Mutations in a minibinder against a DUF1877 protein

The target was a DUF1877 domain-containing protein from Paenibacillaceae.

Target sequence: MAMRGYYFAMDDNLVQQIAAGDIALKSLKIDDYPGLDIDRSWEAIHYLLCGDISDGEPPLGYVVPLTSDKGIDFGSFGAFSLRAEQVAEALQAMSELDEAQLRLRYDFPAMVKDEVYPLVPDTISDEDEDEFFAYLLQNFNEIRRFYSQTLAEGKGLIFYIF

Starting binder sequence: MTEAEREEEYTRDINDLLDAADAAADEPDPDEALRRVRERFERVKAKMEASPDYNLDMEETIFDVGQYIRLKAKKIAEKQAAAQ

In silico complex, binder last:
């Protein structure tokens, strides 16, 4: 079983109500909302952008919104919300990073040493470095596109791991 | 045991591990709960690896379960650090 990161775009007011606990996320048919699956890339992208696996400083911390608390009671690891304003801040920050700048941030040996998911020191080698970067870049670009679409519709986001 | 019976058994073992990992954060001593989950994981892993049916799908399952436990442990450690 893989632990996959998912985004769902919802009206900003609905996101607010879910975050406040006024609407239970599990009561919704989340498949009815625009979504993005970023596979296993969520922890590594957070690490790439913020230098740690969670609690990254905004606005880049909003790209894969992971905090040390449980978040919204949903899924195995909780869910995390972004209001439309936070989506806009994250999108602006992502727009300033091209492939070359992401490559400069990329420290594969550090990620392996820090056991950043989905890297496992015993099963990963130096030969995987370029392939893993390409994997992260592909998913980063999908996040940027999804955030752009979400912002254009005036929506917020929910992110969770399944 | 048949192949189907062995598969059902390790599926139960895996699900019980995931349940125990999920519960660890709410235990009075989450670190001790995690140590017990890790010990049980190593026993289940060894049993699966010794199975005559051991295959790539089982290997991927072991990898994913190990990572699940690690991620639960990371979340617990982060919550503990934030509380201090």
């Amino acid at each position: 079983m893989a632990m996959r990161g998912y985004y769902f775009a919802m009206d900003d007011n609905l996101v607010q109500q879910i975050a406040a606990g006024d609407i239970a996320l599990k009561s919704l048919k989340i498949d009815d909302y625009p979504g993005l699956d970023i596979d296993r890339s969520w922890e590594a992208i957070h690490y790439l952008l913020c230098g740690d696996i969670s609690d990254g400083e905004p606005p880049l911390g909003y790209v894969v919104p992971l905090t040390s608390d449980k978040g919204i009671d949903f899924g195995s690891f909780g869910a995390f919300s972004l209001r439309a304003e936070q989506v806009a801040e994250a999108l602006q920050a992502m727009s300033e990073l091209d492939e070359a700048q992401l490559r400069l941030r990329y420290d594969f040996p550090a990620m392996v040493k820090d056991e950043v998911y989905p890297l496992v020191p015993d099963t990963i080698s130096d030969e995987d470095e370029d392939e893993f970067f390409a994997y992260l870049l592909q998913n980063f670009n999908e996040i940027r596109r999804f955030y752009s679409q979400t912002l254009a519709e005036g929506k917020g986001l929910i992110f969770y791991i399944f | 045991m048949t192949e189907a019976e062995r598969e059902e058994e390790y599926t139960r073992d895996i699900n019980d591990l995931l349940d125990a990992a999920d519960a660890a954060a709410d235990e009075p001593d989450p670190d001790e709960a995690l140590r017990r989950v890790r010990e049980r994981f190593e026993r289940v892993k060894a049993k699966m690896e010794a199975s005559p049916d051991y295959n790539l799908d089982m290997e991927e399952t072991i990898f994913d379960v190990g990572q699940y436990i690690r991620l639960k442990a990371k979340k617990i450690a982060e919550k503990q650090a934030a509380a201090q």

All structures and binding effects described here came from computation, and none was measured.

1. The first variant combined Asp64Tyr and Tyr68Arg, both in the binder's third helix. Asp64 had formed a salt bridge with target Arg40 and a hydrogen bond to the Met1 backbone, while Tyr68 had rested against target Met1, Met3, Ser76 and Phe77. Predicted affinity fell, and the starting design remained the incumbent. The variant could not be placed reliably on the target, so the cost may have come from losing the acid, the aromatic ring or both.

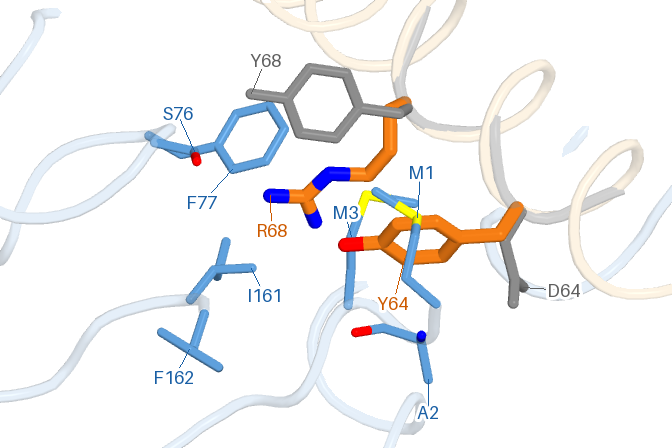
Asp64Tyr and Tyr68Arg are overlaid on the earlier pose, with old side chains gray, new ones orange, and target residues, including Met1, Met3 and Phe77, blue. Here and below, any dashes link polar atoms that lie close in one sampled model; only those that persist from model to model count as bonds in the text.

2. Asp64Ala was paired with Leu71Trp in the same helix. Asp64 had engaged target Met1 and Arg40, and Leu71 had sat among target Met3, Trp42, Phe77 and Tyr117. Predicted affinity fell sharply, and the pair was dropped. Again, no trustworthy pose emerged. Tryptophan may have been too bulky for that hydrophobic pocket, but its effect could not be separated from the loss of the aspartate.

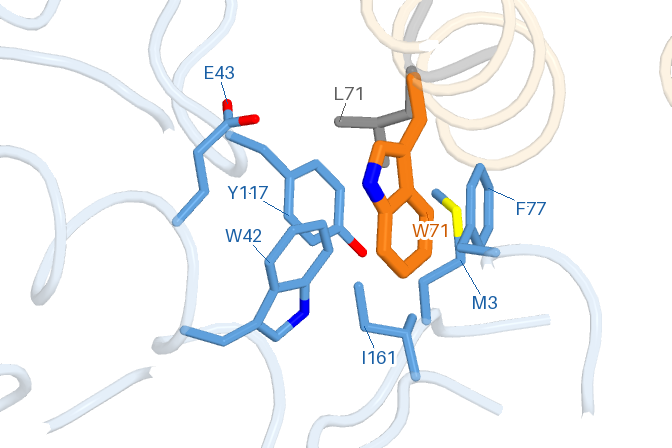
Leu71Trp is overlaid on the earlier pose among target Met3, Trp42, Phe77 and Tyr117.

3. Lys75Tyr replaced a third-helix lysine that had hydrogen-bonded to the backbone of target Thr67. This mutation was predicted to boost binding greatly, and the variant became the incumbent. The tyrosine lay against target Phe77 and Gly78, and binder Gln67 gained a hydrogen bond to the backbone of target Glu115. A broad, rigid ring probably covered the Phe77 loop better than a flexible, charged chain could.

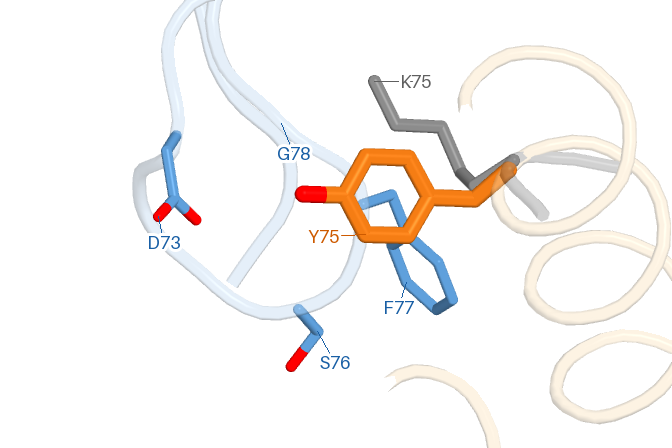
Lys75Tyr is shown near target Asp73, Phe77 and Gly78, with the old binder overlaid on the new pose.

4. Glu59Asn and Gln67Lys came together in the third helix. Glu59 had touched the similarly charged target Asp122, while Gln67 had contacted target Tyr117 and the Glu115 backbone. Predicted affinity rose, and both mutations were carried forward. Asn59 only grazed the target. Lys67 kept the glutamine's contacts, formed a salt bridge with target Glu43 and reached Met3, which binder Leu71 no longer touched. Relief of repulsion and the new charge pair were both plausible contributors.

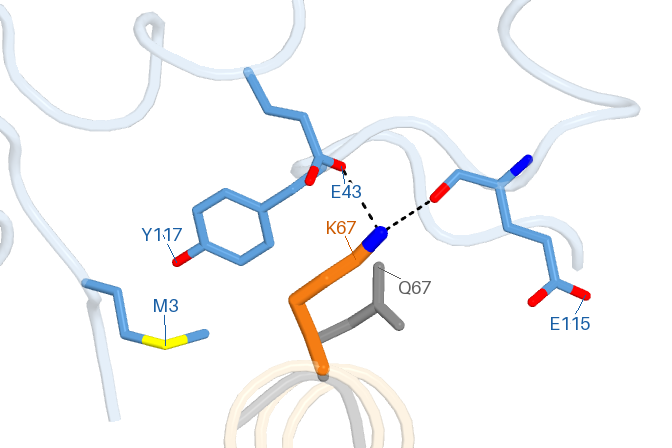
Gln67Lys is shown with target Met3, Glu43, Glu115 and Tyr117.

5. Arg70Glu and Glu78Gln altered two charges on the third helix. Arg70 had formed a salt bridge with target Glu43, and Glu78 had touched target Ser68 while lying near the acidic Asp55. Predicted affinity was essentially unchanged, so the incumbent stayed. Glu70 found no lasting partner, whereas Gln78 hydrogen-bonded to the backbone of target Thr67 and met Phe80. Either the effects cancelled or neither mattered much.

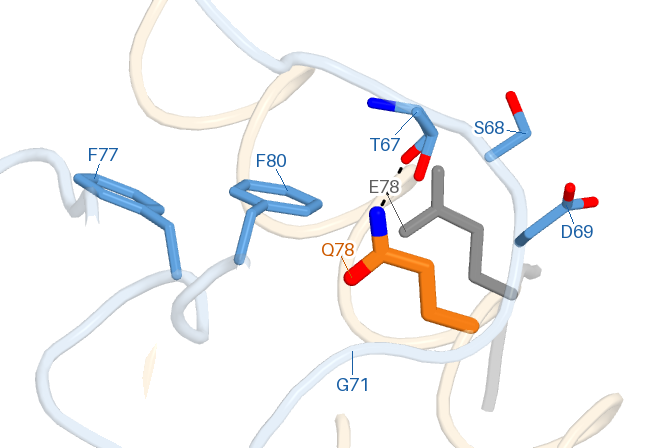
Glu78Gln appears beside target Thr67, Ser68 and Phe80.

6. Leu71His was combined with Tyr75Lys. Leu71 had contacted target Trp42 and Phe77, while Tyr75 had covered target Phe77 and Gly78 and hydrogen-bonded to Asp73. The pair was predicted to diminish binding greatly and was discarded. His71 kept the leucine's neighbours and added a hydrogen bond to target Glu43. Lys75 still reached target Phe77 but lost Asp73 and Gly78. Given the third variant, removing the tyrosine was the likelier cause.

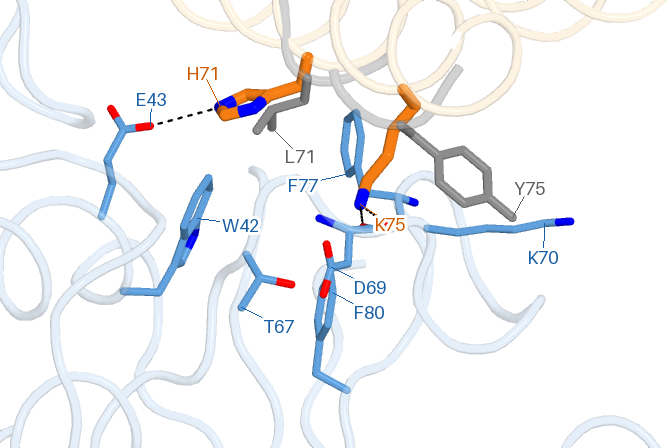
Tyr75Lys and Leu71His are drawn with target Trp42, Glu43, Thr67 and Phe77.

7. Asn59Ile changed a binder residue that had only brushed target Val120, Asp122 and Thr123. Predicted affinity held about steady, and Asn59 was retained. Isoleucine made equally marginal contact, and a few peripheral contacts elsewhere disappeared. The position probably lay too far out for a hydrophobic side chain to bury useful surface.

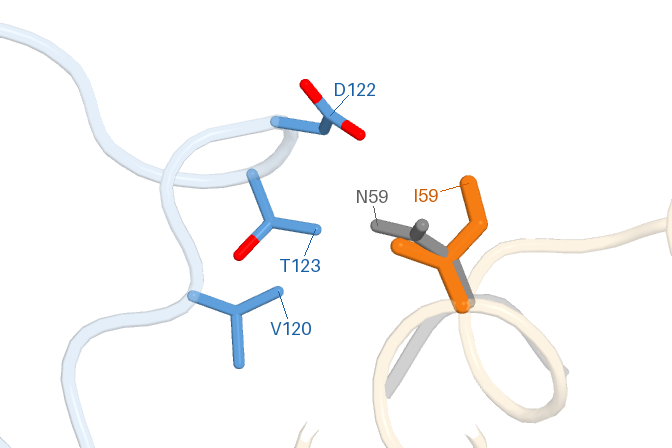
Asn59Ile is shown near target Val120, Asp122 and Thr123.

8. Glu78Gln was tried alone, replacing the glutamate that had touched target Ser68 near Asp55. Predicted binding hardly moved, leaving the incumbent in place. Gln78 skimmed target Ser68 and Phe80, binder Lys74 gained a hydrogen bond to target Ser54, and binder Ala82 lost contact with target Lys70. Simply removing this negative charge apparently offered little.

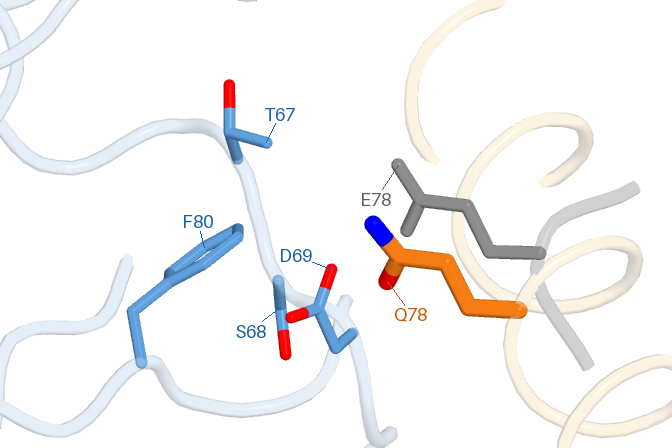
Glu78Gln is drawn with target Thr67, Ser68, Asp69 and Phe80.

9. Phe63Val and Leu71Met exchanged two hydrophobic residues of the third helix. Phe63 had spread across a target loop, touching Glu115 and the stretch from Tyr117 to Pro121, and Leu71 had met target Trp42 and Phe77. Predicted affinity fell, and neither mutation was kept. Val63 reached only target Tyr117 and Val120, whereas Met71 preserved the leucine's contacts and added target Met3. Reduced coverage of the loop seemed the likelier explanation, although neither mutation was tested alone.

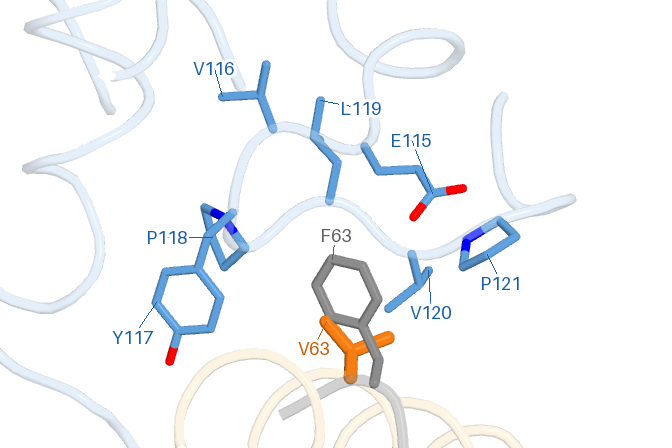
Phe63Val is shown with the target loop from Glu115 to Pro121.

10. Tyr68Arg and Leu71His were combined next. Tyr68 had leaned on target Met1, Met3 and Phe77, and Leu71 on target Trp42 and Phe77. Predicted affinity stayed about level, and the incumbent stood. Arg68 still touched target Met3 and Phe77 and hydrogen-bonded to the backbones of Met1 and Ala2. His71 contacted target Met3, Trp42 and Phe77 and hydrogen-bonded to Glu43. Polar residues thus seemed tolerable here when they preserved packing and found partners, which further implicated Tyr75Lys in the sixth variant.

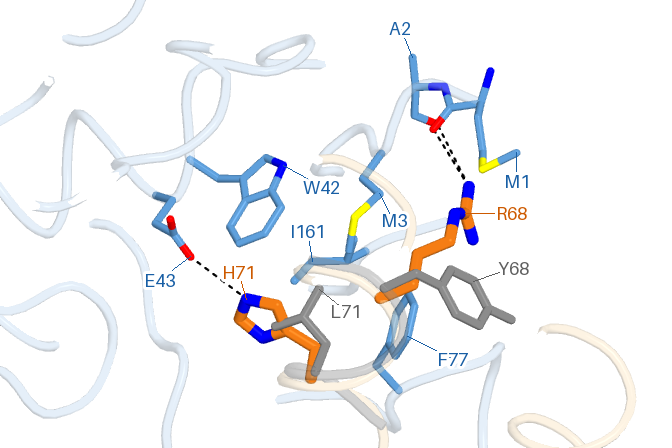
Tyr68Arg and Leu71His appear among target Met1, Met3, Trp42, Glu43 and Phe77.

11. Lys74Glu reversed the charge of a third-helix residue that had formed a salt bridge with target Asp55. The mutation was predicted to diminish binding and was not adopted. Glu74 made no persistent contact with the target. The lost ion pair probably accounted for the decline, perhaps along with repulsion between the two acids.

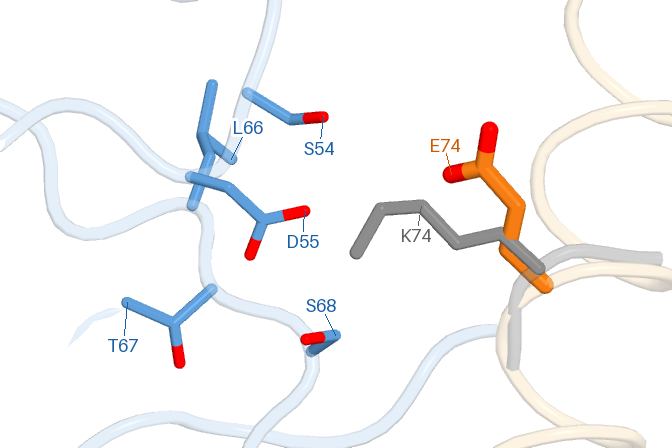
Lys74Glu is shown near target Ser54, Asp55 and Ser68.

12. Arg70Lys substituted one basic residue for another where the binder had paired with target Glu43. There was no appreciable change in predicted affinity, and arginine stayed. The new lysine formed a salt bridge with target Glu115 instead. Swapping one acidic partner for another appeared to be an even trade.

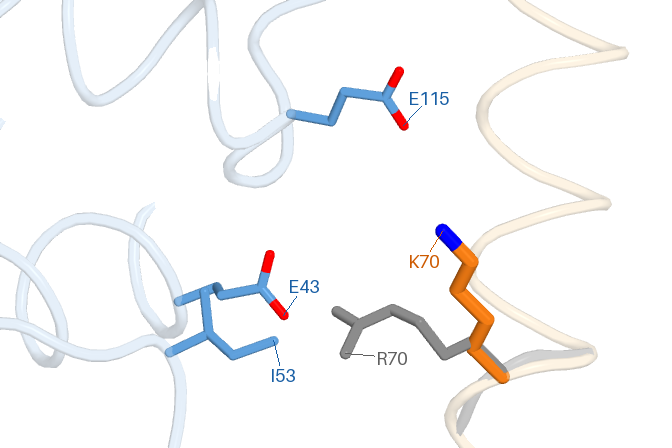
Arg70Lys is drawn with target Glu43, Ile53 and Glu115.

13. Leu18Glu, in the first helix, accompanied Glu60Phe, in the third. Leu18 had touched target Met1, while Glu60 had formed a salt bridge with target Arg40 and rested on Val120. Predicted affinity fell, so the incumbent was retained. The new residues still touched Met1 and Val120, respectively, but the salt bridge was gone, as was the hydrogen bond from binder Lys67 to target Glu115. Those losses, or the cost of placing a charge against methionine, could have explained the result.

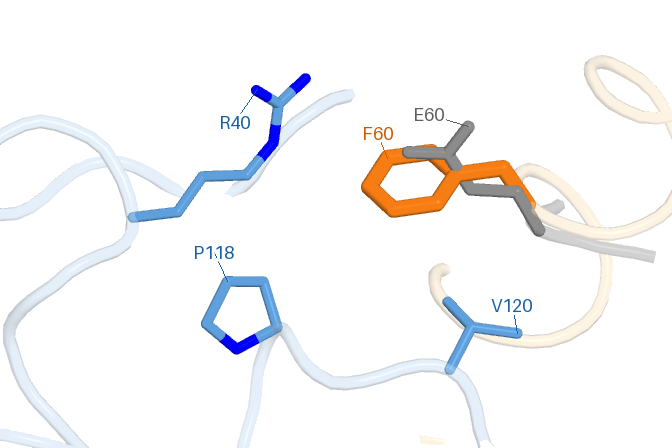
Glu60Phe appears beside target Arg40, Pro118 and Val120.

14. Lys67His and Tyr68Trp changed adjacent binder residues. Lys67 had paired with target Glu43 and contacted Met3, Tyr117 and the Glu115 backbone, and Tyr68 had touched target Met1, Met3 and Phe77. Together they were predicted to diminish binding and were set aside. Trp68 kept the tyrosine's contacts and added target Ser76, but His67 lost target Glu43 and Met3. Binder Glu60 also parted from target Arg40. The missing salt bridges were a plausible cause, histidine being shorter than lysine and mostly neutral, though the larger ring might also have contributed.

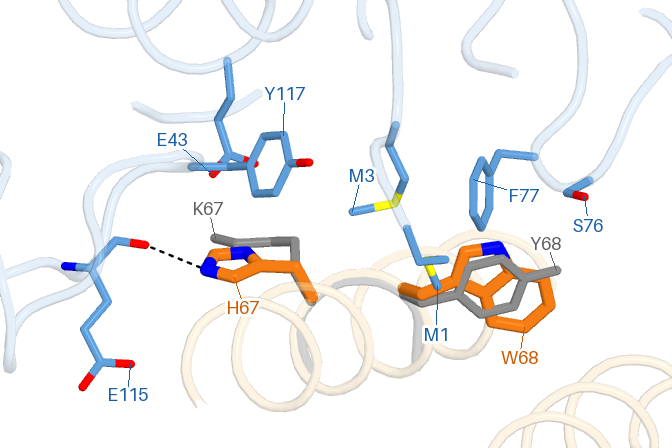
Lys67His and Tyr68Trp are shown with target Met3, Glu43, Phe77 and Tyr117.

15. Glu78Asp shortened the binder acid that had sat against target Ser68, close to Asp55. Predicted affinity remained much the same, and the incumbent was unchanged. Asp78 still touched target Ser68 and was no longer close to Asp55. As with glutamine, easing the repulsion seemed insufficient by itself.

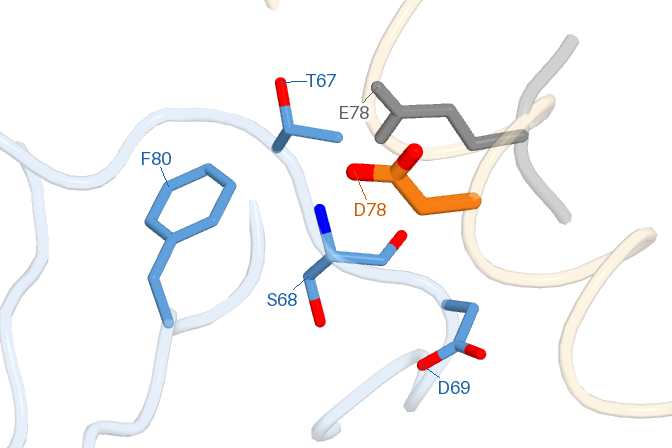
Glu78Asp is drawn near target Ser68, Asp69 and Phe80.

16. Phe63Glu and Tyr75Lys put charges in place of two binder rings. Phe63 had covered much of the target loop from Glu115 to Pro121, and Tyr75 had engaged target Asp73, Phe77 and Gly78. Predicted affinity fell steeply, and both mutations were rejected. Glu63 touched only target Val120 and lay near the negative Asp122, while Lys75 held only target Phe77. Binder Glu60 lost its contacts too. Stripping aromatic packing from two separate patches probably drove the decline.

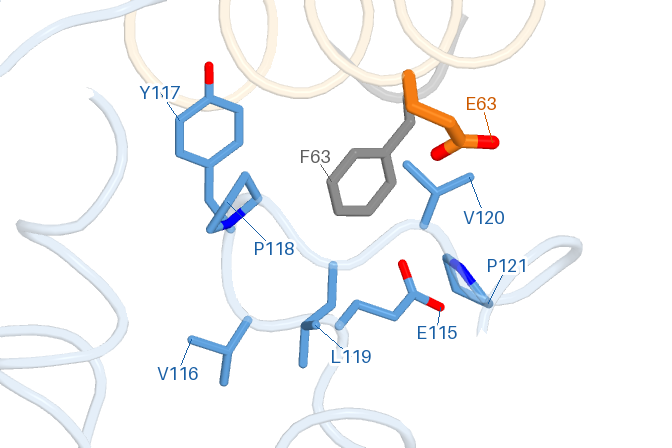
Phe63Glu is shown beside target Tyr117, Pro118, Val120 and Pro121.

17. Lys74Ser placed a small, neutral residue where the binder's lysine had paired with target Asp55. Predicted affinity fell, and lysine was kept. Ser74 had no stable target contact. Since a neutral and an acidic replacement both fared worse, the salt bridge itself appeared to matter.

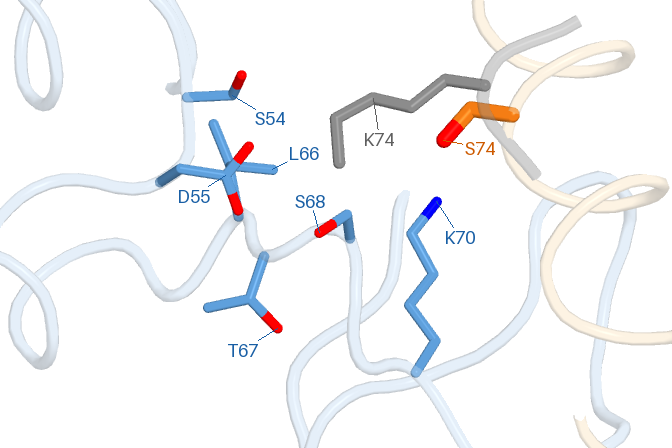
Lys74Ser appears with target Ser54, Asp55 and Thr67.

18. Gly66Lys and Glu78Arg added two basic residues to the third helix. Gly66 had made no consistent contact, and Glu78 had touched target Ser68 near Asp55. The pair was predicted to boost binding, and the variant became the incumbent. Lys66 formed a salt bridge with target Glu115, while Arg78 lay against target Ser68 and Phe80 and hydrogen-bonded to the Phe77 backbone. Binder Arg70 also gained a hydrogen bond to target Ser54. Long, positive side chains likely suited this acidic surface, but neither mutation could be credited individually.

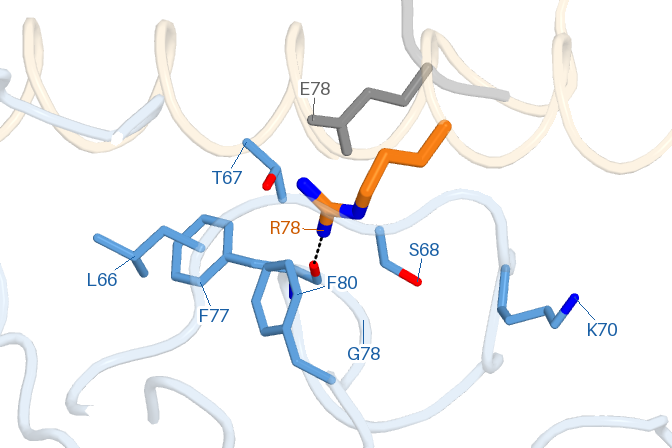
Glu78Arg is shown with target Ser68, Phe77 and Phe80.

The best design overall was the eighteenth variant, which carried Glu59Asn, Gly66Lys, Gln67Lys, Lys75Tyr and Glu78Arg. Its predicted affinity was far above that of the starting design, and its interface was modelled with confidence.

Final binder sequence: MTEAEREEEYTRDINDLLDAADAAADEPDPDEALRRVRERFERVKAKMEASPDYNLDMNETIFDVKKYIRLKAKYIARKQAAAQ

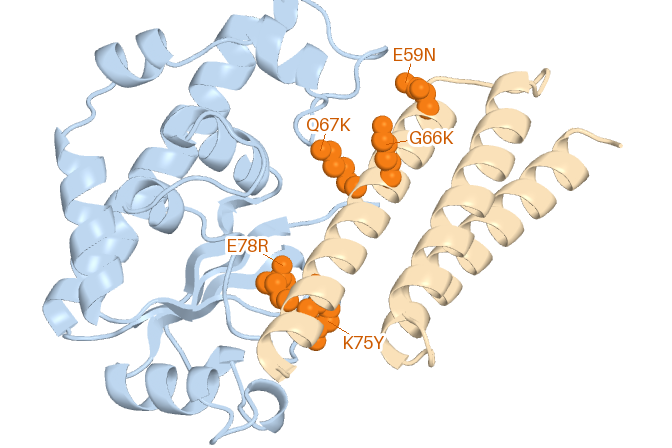
The final complex is shown with the target pale blue, the binder pale orange, and side chains that differ from the start as orange spheres.

The predictions favored a binder that presented one helix with hydrophobic side chains along its contact face. The clearest preference was for tyrosine at binder position 75, against target Phe77 and Gly78. Phenylalanine at 63, covering the target loop around Tyr117 and Val120, also appeared important, though that evidence came from paired mutations. Between them, binder positions 68 and 71 seemed to need side chains that could pack against target Met3, Trp42 and Phe77. Tyrosine and leucine served, as did arginine and histidine together.

Around that core, the predictions favored complementary charges: lysine at binder position 74 for target Asp55 and, less certainly, lysines at 67 and 66 for target Glu43 and Glu115, arginine at 78, and acids at 60 and 64 near target Arg40. Binder positions 59 and 70 tolerated the alternatives tried. The changes to avoid were replacing the rings at 63 and 75 with small or charged residues and removing the lysine at 74. Variants that put tryptophan at 71 or gave up binder Glu60, Asp64 or Lys67 also lost predicted affinity, although each carried a second mutation.